The target is a pyridoxamine 5'-phosphate oxidase family protein from Tsukamurella, possibly just one domain of it. The site lies where a helix meets several strands and their loops, and the binder is a 90-residue minibinder. Nothing here has been made or tested: structures and binding effects alike are computed.

Target sequence: MREEVKMLGSTDTKTLTSDQAWIQLAAENLGRLITSTEDGDVEIFPINYIRLSDVIMLRTESGTKLSTIATFPTVIFEVDHQDLENRSAWSVVVHATAHIVSNDWARRLASSCGLHPIAAPYGRDIVVLTPSSLSGRTFGTDRAQTGRPHPDDTSETDTKGQTLS

Starting binder: MKIIEFDITLKDVDRLAAIFFKNPEKVDEFSEDIQDQLIPMIADNNKIRSVHKSSNIEVRRYITSDDSSDEKFEEIKKELEELLKEAKKK

This is the structural model for those sequences.
């Protein structure tokens, strides 16, 4: 049972292509937004998101978070997933510029995609991240990457032999 | 009723959505009727992507216009085609 924990001393860390990283981002809905504050501190916000093409859409009702983003729009966004059954994991780090979209159609689109405000019935603002770079990595054994269905990634399983799903 | 029919990949629909989020004023230029059709088109696409392995799936899409003059309809069609062309460039 412990073989799954050893990560497997193998150092099977592989770099995801940009397309592979985007595919992994489409498979999850919770990430961490990392922002700078006026004092030079760093804050981390767990936050639900949706990927749309080459942008990431977030929704928040927090005026403090919105003010921070408006002042310091250069942000980092991180998503990861661990698959204990297959002894594998991946992470994606996104460097992005954030901006706030207040149009009614954007709020309706976010709701239609299942991105709903949690703390209040209606979030008023959408934060859109436009990435300048993505870096992604997978971790695990070669065997753990072979038979797992992916949401919509088939080609990346072959760049190194196999990937995680 | 007038219909704009086109085939587009899931990836290119998502690129169109990204263009709109980067340039919100471009959506505001369409009538509410057209906006109301774009929202479910994009939302359904995202849902389809979440259950499929590939973003290269081609899907047929429709935009309708019931009350447009022939001239307004052609304007709408040109604008949409230009945006679709922009989305496909990447």
């Amino acid at each position: 049972m412990r073989e799954e924990v050893k990560m497997l001393g193998s150092t099977d860390t592989k770099t995801l292509t940009s397309d592979q990283a985007w595919i992994q981002l489409a498979a999850e809905n919770l990430g961490r937004l990392i922002t700078s504050t006026e004092d030079g501190d760093v804050e981390i916000f767990p936050i639900n998101y949706i990927r749309l093409s080459d942008v990431i859409m977030l929704r928040t009702e927090s005026g403090t978070k919105l003010s921070t983003i408006a002042t310091f729009p250069t942000v980092i966004f991180e998503v990861d997933h661990q698959d204990l059954e297959n002894r594998s994991a991946w992470s994606v780090v996104v460097h992005a510029t954030a901006h706030i979209v207040s149009n009614d159609w954007a709020r309706r689109l976010a709701s239609s995609c299942g991105l709903h405000p949690i703390a209040a019935p209606y979030g008023r603002d959408i934060v859109v991240l436009t990435p300048s770079s993505l870096s992604g990595r997978t971790f695990g054994t070669d065997r753990a990457q072979t038979g797992r269905p992916h949401p919509d990634d088939t080609s990346e399983t072959d760049t190194k032999g196999q990937t995680l799903s | 009723m007038k219909i704009i029919e086109f085939d587009i990949t899931l990836k290119d629909v998502d690129r169109l959505a990204a263009i709109f989020f980067k340039n919100p004023e471009k959506v505001d230029e369409f009538s509410e009727d057209i906006q109301d059709q774009l929202i479910p088109m994009i939302a359904d696409n995202n849902k389809i992507r979440s259950v499929h392995k590939s973003s290269n799936i081609e899907v047929r899409r429709y935009i309708t216009s019931d009350d447009s003059s022939d001239e307004k309809f052609e304007e709408i069609k040109k604008e949409l085609e230009e945006l679709l062309k922009e989305a496909k460039k990447k």

At the start, the binder's first helix lies against target Leu52, Val55 and Met57, while its third runs along target Trp105, Arg108, Leu109 and Ser112. Each step edits the working design, meaning the best binder so far, and is compared with it.

## Step 1: positions 42 and 50

Annotation for I42Q+S50Y: predicted to be strongly affinity-reducing. Binder Ile42, in the third helix, normally packs against target Leu109, while binder Ser50 has no steady contact. The variant has no reliable pose. A polar amide may suit that leucine poorly, but either edit could be responsible. The working design stays.

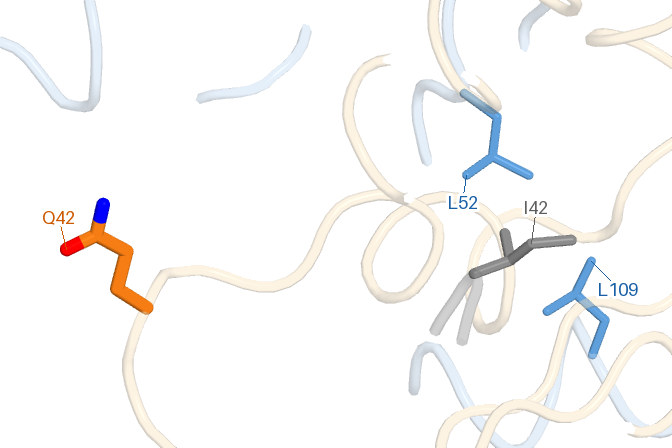
I42Q near target Leu52 and Leu109, with the old side chain gray, the new one orange and target residues blue. Each close-up shows one of several predicted models, with close polar atoms joined by dashes; the text follows the consensus of the predictions, so the two can differ.

## Step 2: positions 50 and 54

S50Y+S54K: a much worse binder, by prediction. Neither binder position, at the end of the third helix and in the following loop, touches the target consistently before or after, so contacts don't explain the drop. Tyr50 is shared with step 1, which makes it a suspect there too. Both edits are dropped.

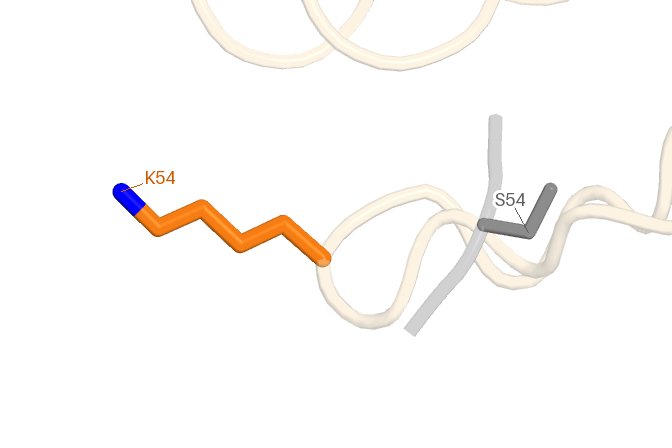
S54K, with no target residue close enough to draw.

## Step 3: positions 14 and 49

D14L+R49Y is worth a look, because it leaves predicted binding about where it was. Binder Leu14 rests on target Ser53, as the aspartate did. Binder Tyr49 replaces a like-charge pairing with packing and a hydrogen bond to target Arg51. Losing binder Asp28's hydrogen bond to target Asn103 may offset that. Neither edit is kept.

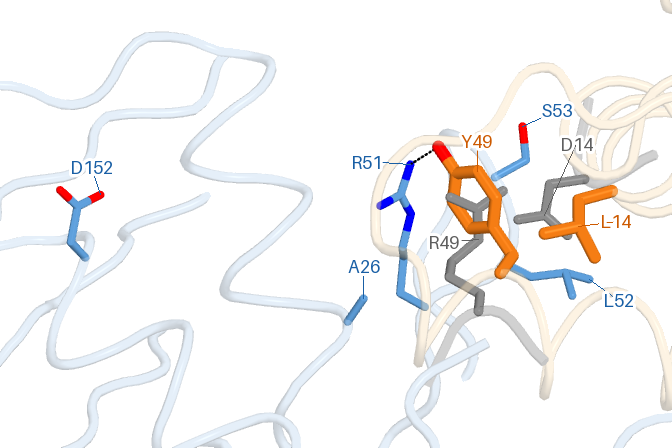
R49Y and D14L with target Arg51, Leu52 and Ser53.

## Step 4: positions 28 and 43

If D28W+A43L is introduced, binding is expected to weaken sharply. Binder Asp28, in the second helix, hydrogen-bonds to target Asn103, and binder Ala43 sits against target Ser112. With both enlarged, no dependable pose emerges. Crowding is plausible at either spot, and the pair is discarded.

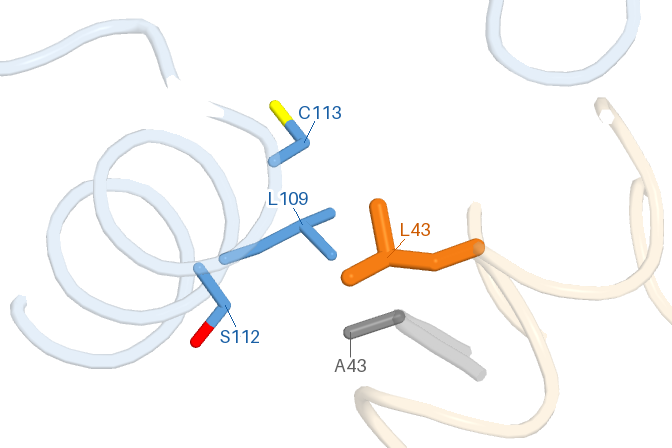
A43L beside target Leu109, Ser112 and Cys113.

## Step 5: positions 18 and 46

Annotation for A18V+N46Y: affinity-reducing in the model. Binder Val18 still meets target Val55, and binder Tyr46 extends beyond target Leu52 to Ile50 and Cys113. However, binder Lys22 loses its salt bridge to target Asp54, and binder Phe21 its backbone hydrogen bond to target His99. The added bulk may unseat the first helix, and the edits are not adopted.

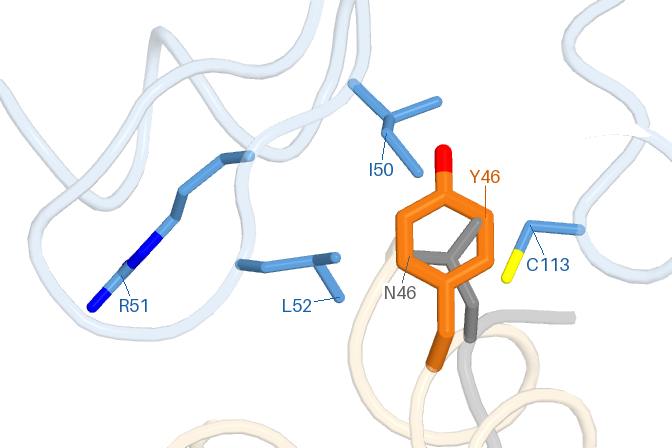
N46Y among target Ile50, Arg51, Leu52 and Cys113.

## Step 6: positions 22 and 39

K22N+I39L: a worse predicted binder. Binder Leu39 touches target Trp105, Arg108 and Leu109, just as isoleucine did. Binder Asn22, short and neutral, gives up lysine's salt bridge to target Asp54 and its packing on Val55, and only grazes His99. That looks like the likelier cost. The working design is unchanged.

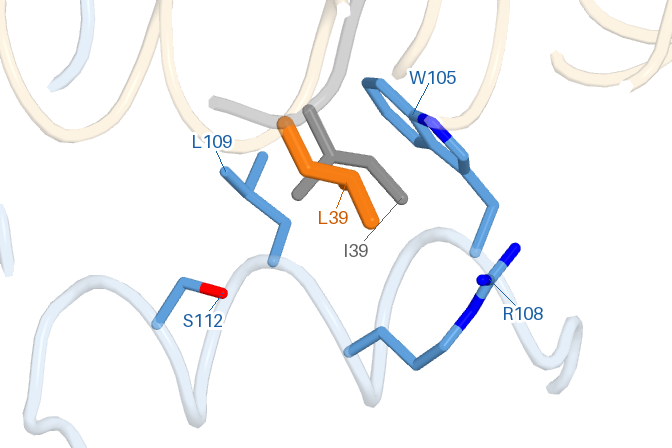
I39L facing target Trp105, Arg108, Leu109 and Ser112.

## Step 7: positions 39 and 52

I39R+H52F is worth a look, because it impairs modelled binding. Binder Arg39 keeps the old packing partners but brings a positive charge beside target Arg108, whose salt bridge with binder Asp36 disappears. Repulsion is a reasonable explanation, since binder loop position 52 makes no lasting contact either way. Neither edit carries forward.

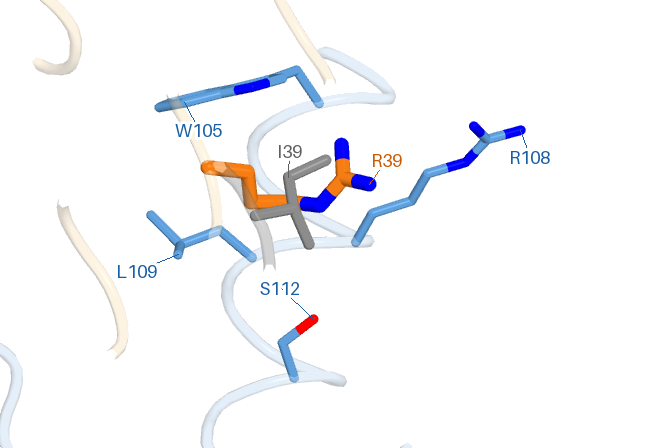
I39R with target Trp105, Arg108, Leu109 and Ser112.

## Step 8: positions 21 and 53

If F21D+K53Q goes in, predicted binding falls steeply. Binder Phe21 fills a hydrophobic patch formed by target Leu52, Met57, Trp105, Ala106, Leu109 and Val128, whereas binder Lys53 has no regular partner. The variant lacks a credible pose, probably in part because burying a carboxylate there is costly. The pair is set aside.

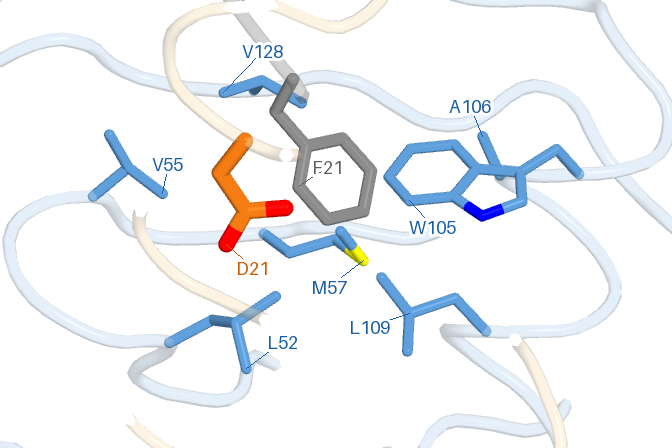
F21D amid target Leu52, Met57, Trp105, Leu109 and Val128.

## Step 9: positions 27 and 51

Annotation for V27R+V51A: computed to be roughly affinity-neutral. Binder Arg27 retains valine's packing against target Trp105 and adds a hydrogen bond to Asn103. Binder Asp28 loses its own bond to that asparagine, and binder Phe21 its bond to target His99, so the changes may cancel. Binder position 51 stays off the interface. Neither edit is retained.

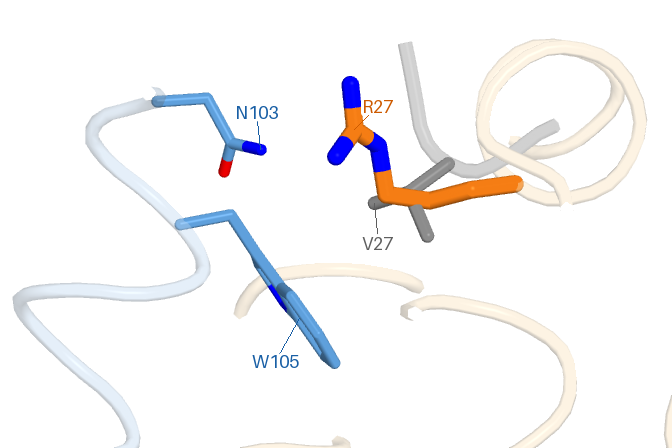
V27R next to target Asn103 and Trp105.

## Step 10: positions 14 and 46

D14E+N46G: a weaker binder, as predicted. Binder position 14 moves its contact from target Ser53 to Leu52, while binder Gly46 loses asparagine's contact with that leucine. Glycine also tends to destabilize helices, which may contribute. The working design stands.

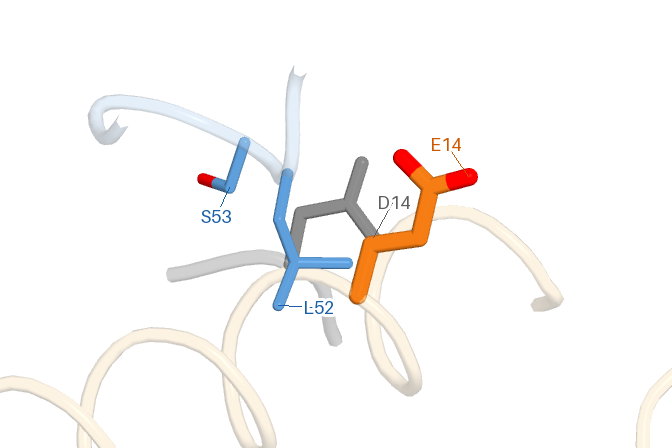
D14E alongside target Leu52 and Ser53.

## Step 11: positions 15 and 20

R15Y+F20W is worth a look, because it lowers predicted affinity. In the binder's first helix, Tyr15 loses arginine's faint contact with target Ser53, and Trp20 meets target Trp105 as phenylalanine did. The pose shifts, perhaps to fit the larger ring, and binder Lys22 leaves target Val55. Both edits are left behind.

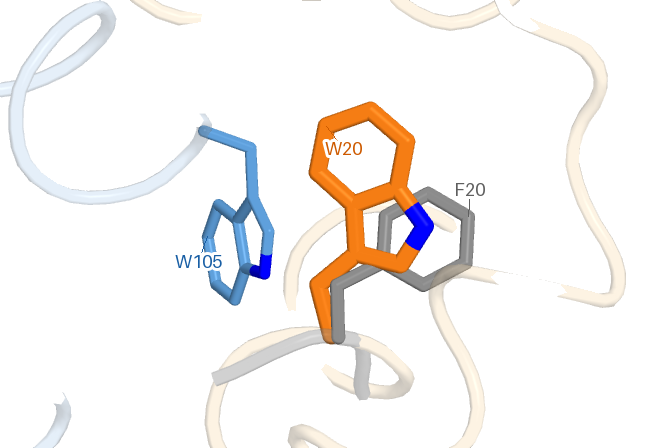
F20W against target Trp105.

## Step 12: positions 20 and 53

If F20I+K53E is introduced, binding should be far weaker according to the model, which finds no convincing pose. Isoleucine removes the binder's aromatic ring from beside target Trp105, which may matter. The charge reversal at binder position 53 could also hurt, though the lysine has no steady contact. The edits are rejected.

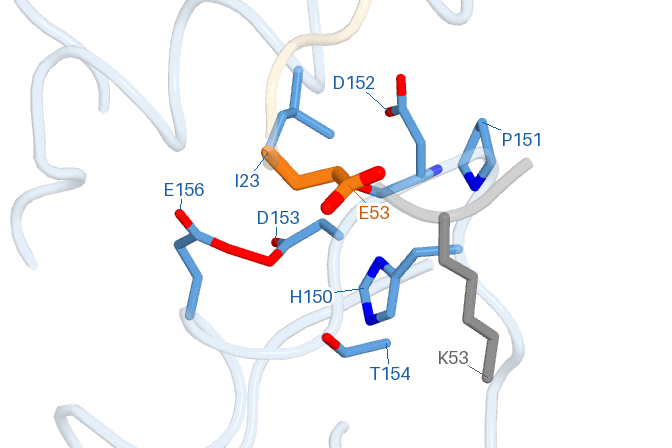
K53E near target Ile23, Asp152, Asp153 and Glu156.

## Step 13: positions 42 and 53

Annotation for I42V+K53V: strongly affinity-reducing, by prediction. Again the pose is uncertain. Binder Val42 may be too short to reach target Leu109 as isoleucine does. Yet every variant replacing binder Lys53 has fared badly, so that residue may matter in ways its contacts don't show. Neither edit stays.

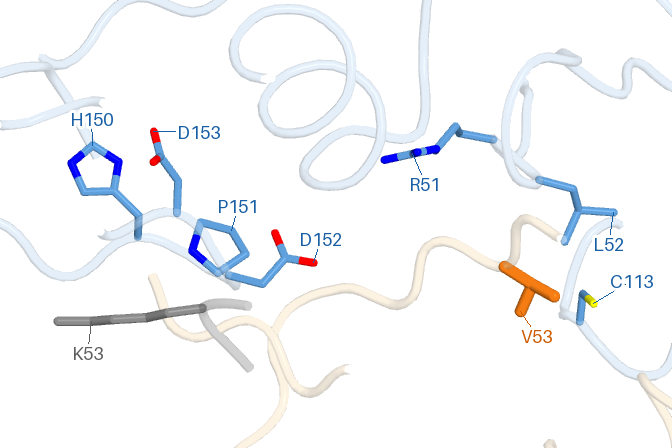
K53V near target Arg51, Asp152 and Asp153.

## Step 14: positions 39 and 47

I39V+K47E: a better predicted binder. Binder Val39 keeps target Arg108 and Leu109 but lets go of Trp105, and binder position 47, also in the third helix, has no steady contact before or after. A smaller side chain may seat more easily, or the added negative charge may suit the target's nearby arginines, but the effects can't be separated. Both edits enter the working design.

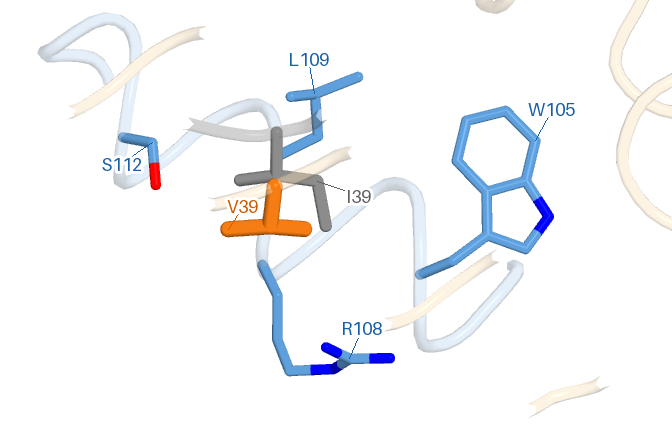
I39V facing target Trp105, Arg108, Leu109 and Ser112.

## Step 15: positions 14 and 21

D14E+F21L is worth a look, because it improves computed binding. Binder Glu14 hydrogen-bonds to the backbone of target Ser53, where aspartate in the working design only packed against Leu52. Binder Leu21 touches less of the hydrophobic patch than phenylalanine, but holds target Met57, Val128 and the backbone bond to His99, and picks up Trp105.

D14E also appears in step 10, so its effect may depend on its partners, or the other edits may decide both results. The pair carries forward.

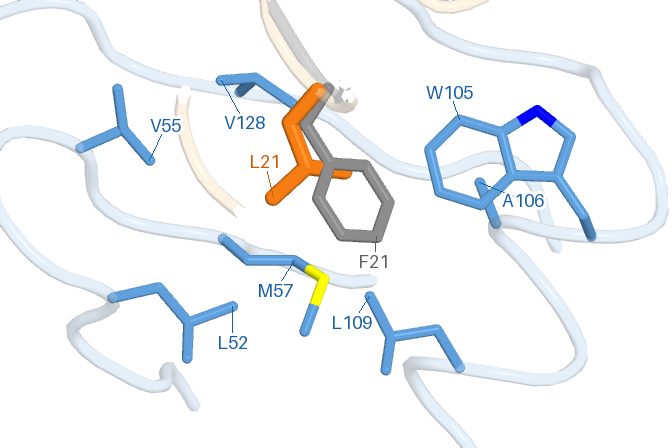
F21L amid target Leu52, Met57, Trp105, Leu109 and Val128.

## Step 16: positions 23 and 46

If N23H+N46R is introduced, binding is predicted to improve. Binder Asn46 only brushes target Leu52 and Cys113, whereas Arg46 packs against both, reaches Ile50 and hydrogen-bonds to the backbone of Arg51. Tyrosine found the same packing in step 5 without that bond, so arginine's flexible stem and polar tip may be the better combination. Binder loop position 23 has no steady contact, though His23 could help indirectly. Both edits are kept.

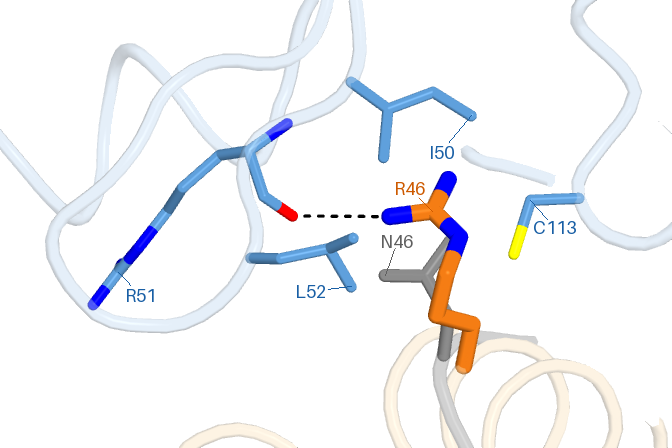
N46R among target Ile50, Arg51, Leu52 and Cys113.

## Step 17: positions 21 and 43

Annotation for L21S+A43I: expected to be heavily affinity-reducing. Binder Ser21 keeps target His99 and Val128 but loses Met57 and Leu109, and binder Ile43 meets target Leu109 instead of Ser112. The pose shifts, and binder Glu14 loses its hydrogen bond. An underfilled patch and a crowded helix would both fit, echoing steps 8 and 4. The working design stays.

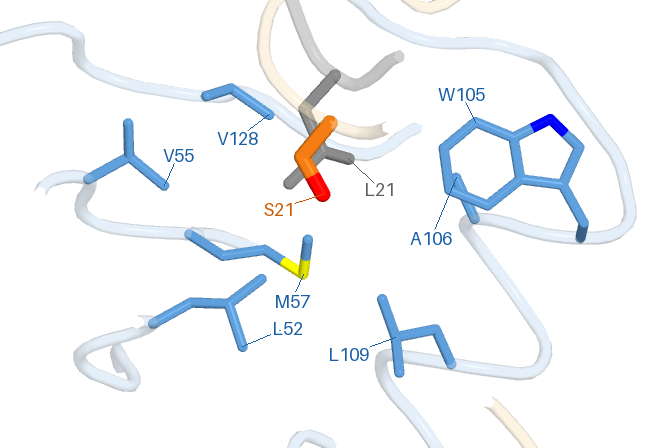
L21S with target Met57, Trp105, Leu109 and Val128.

## Step 18: positions 27 and 51

V27I+V51K: essentially no change in predicted binding. Binder Ile27 leans on target Trp105 as valine did, and binder position 51 still has no partner. The pose moves, adding packing around target Trp105 while losing a backbone bond to Asn103. Neither edit is taken up.

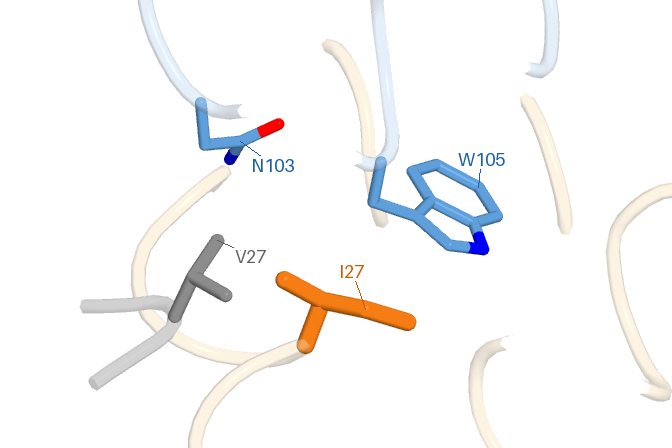
V27I next to target Asn103 and Trp105.

## The resulting design

The best design comes from step 16 and carries D14E+F21L+N23H+I39V+N46R+K47E. It is predicted to bind far better than the start, with a confidently modelled interface.

Final binder: MKIIEFDITLKDVERLAAIFLKHPEKVDEFSEDIQDQLVPMIADNREIRSVHKSSNIEVRRYITSDDSSDEKFEEIKKELEELLKEAKKK

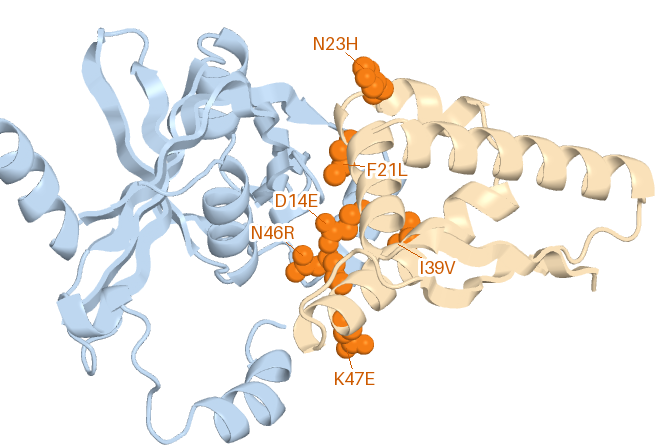
The whole final complex, with the target pale blue, the binder pale orange and side chains that differ from the start as orange spheres.

## What this target wants

Edits always come in pairs here, so single-position preferences are inferences. The predictions favor a hydrophobic center: leucine at binder position 21 against target Met57, Leu109 and Val128, with binder Phe20, Val39 and Ile42 around target Trp105 and Leu109. Alanine appears to suit binder positions 18 and 43, facing target Val55 and Ser112.

Around that center, they favor salt bridges from binder Lys22 to target Asp54 and from binder Asp36 to target Arg108. Binder Glu14 and Arg46 supply long side chains that reach the target backbone at Ser53 and Arg51. Binder positions 27 and 51 look tolerant.

The predictions argue against small polar residues at binder position 21, positive charge at 39, bulk at 43 and glycine at 46. Replacing binder Phe20 or Ile42 also looks risky, as does introducing Tyr50 or losing Lys53, although contacts don't explain those last two.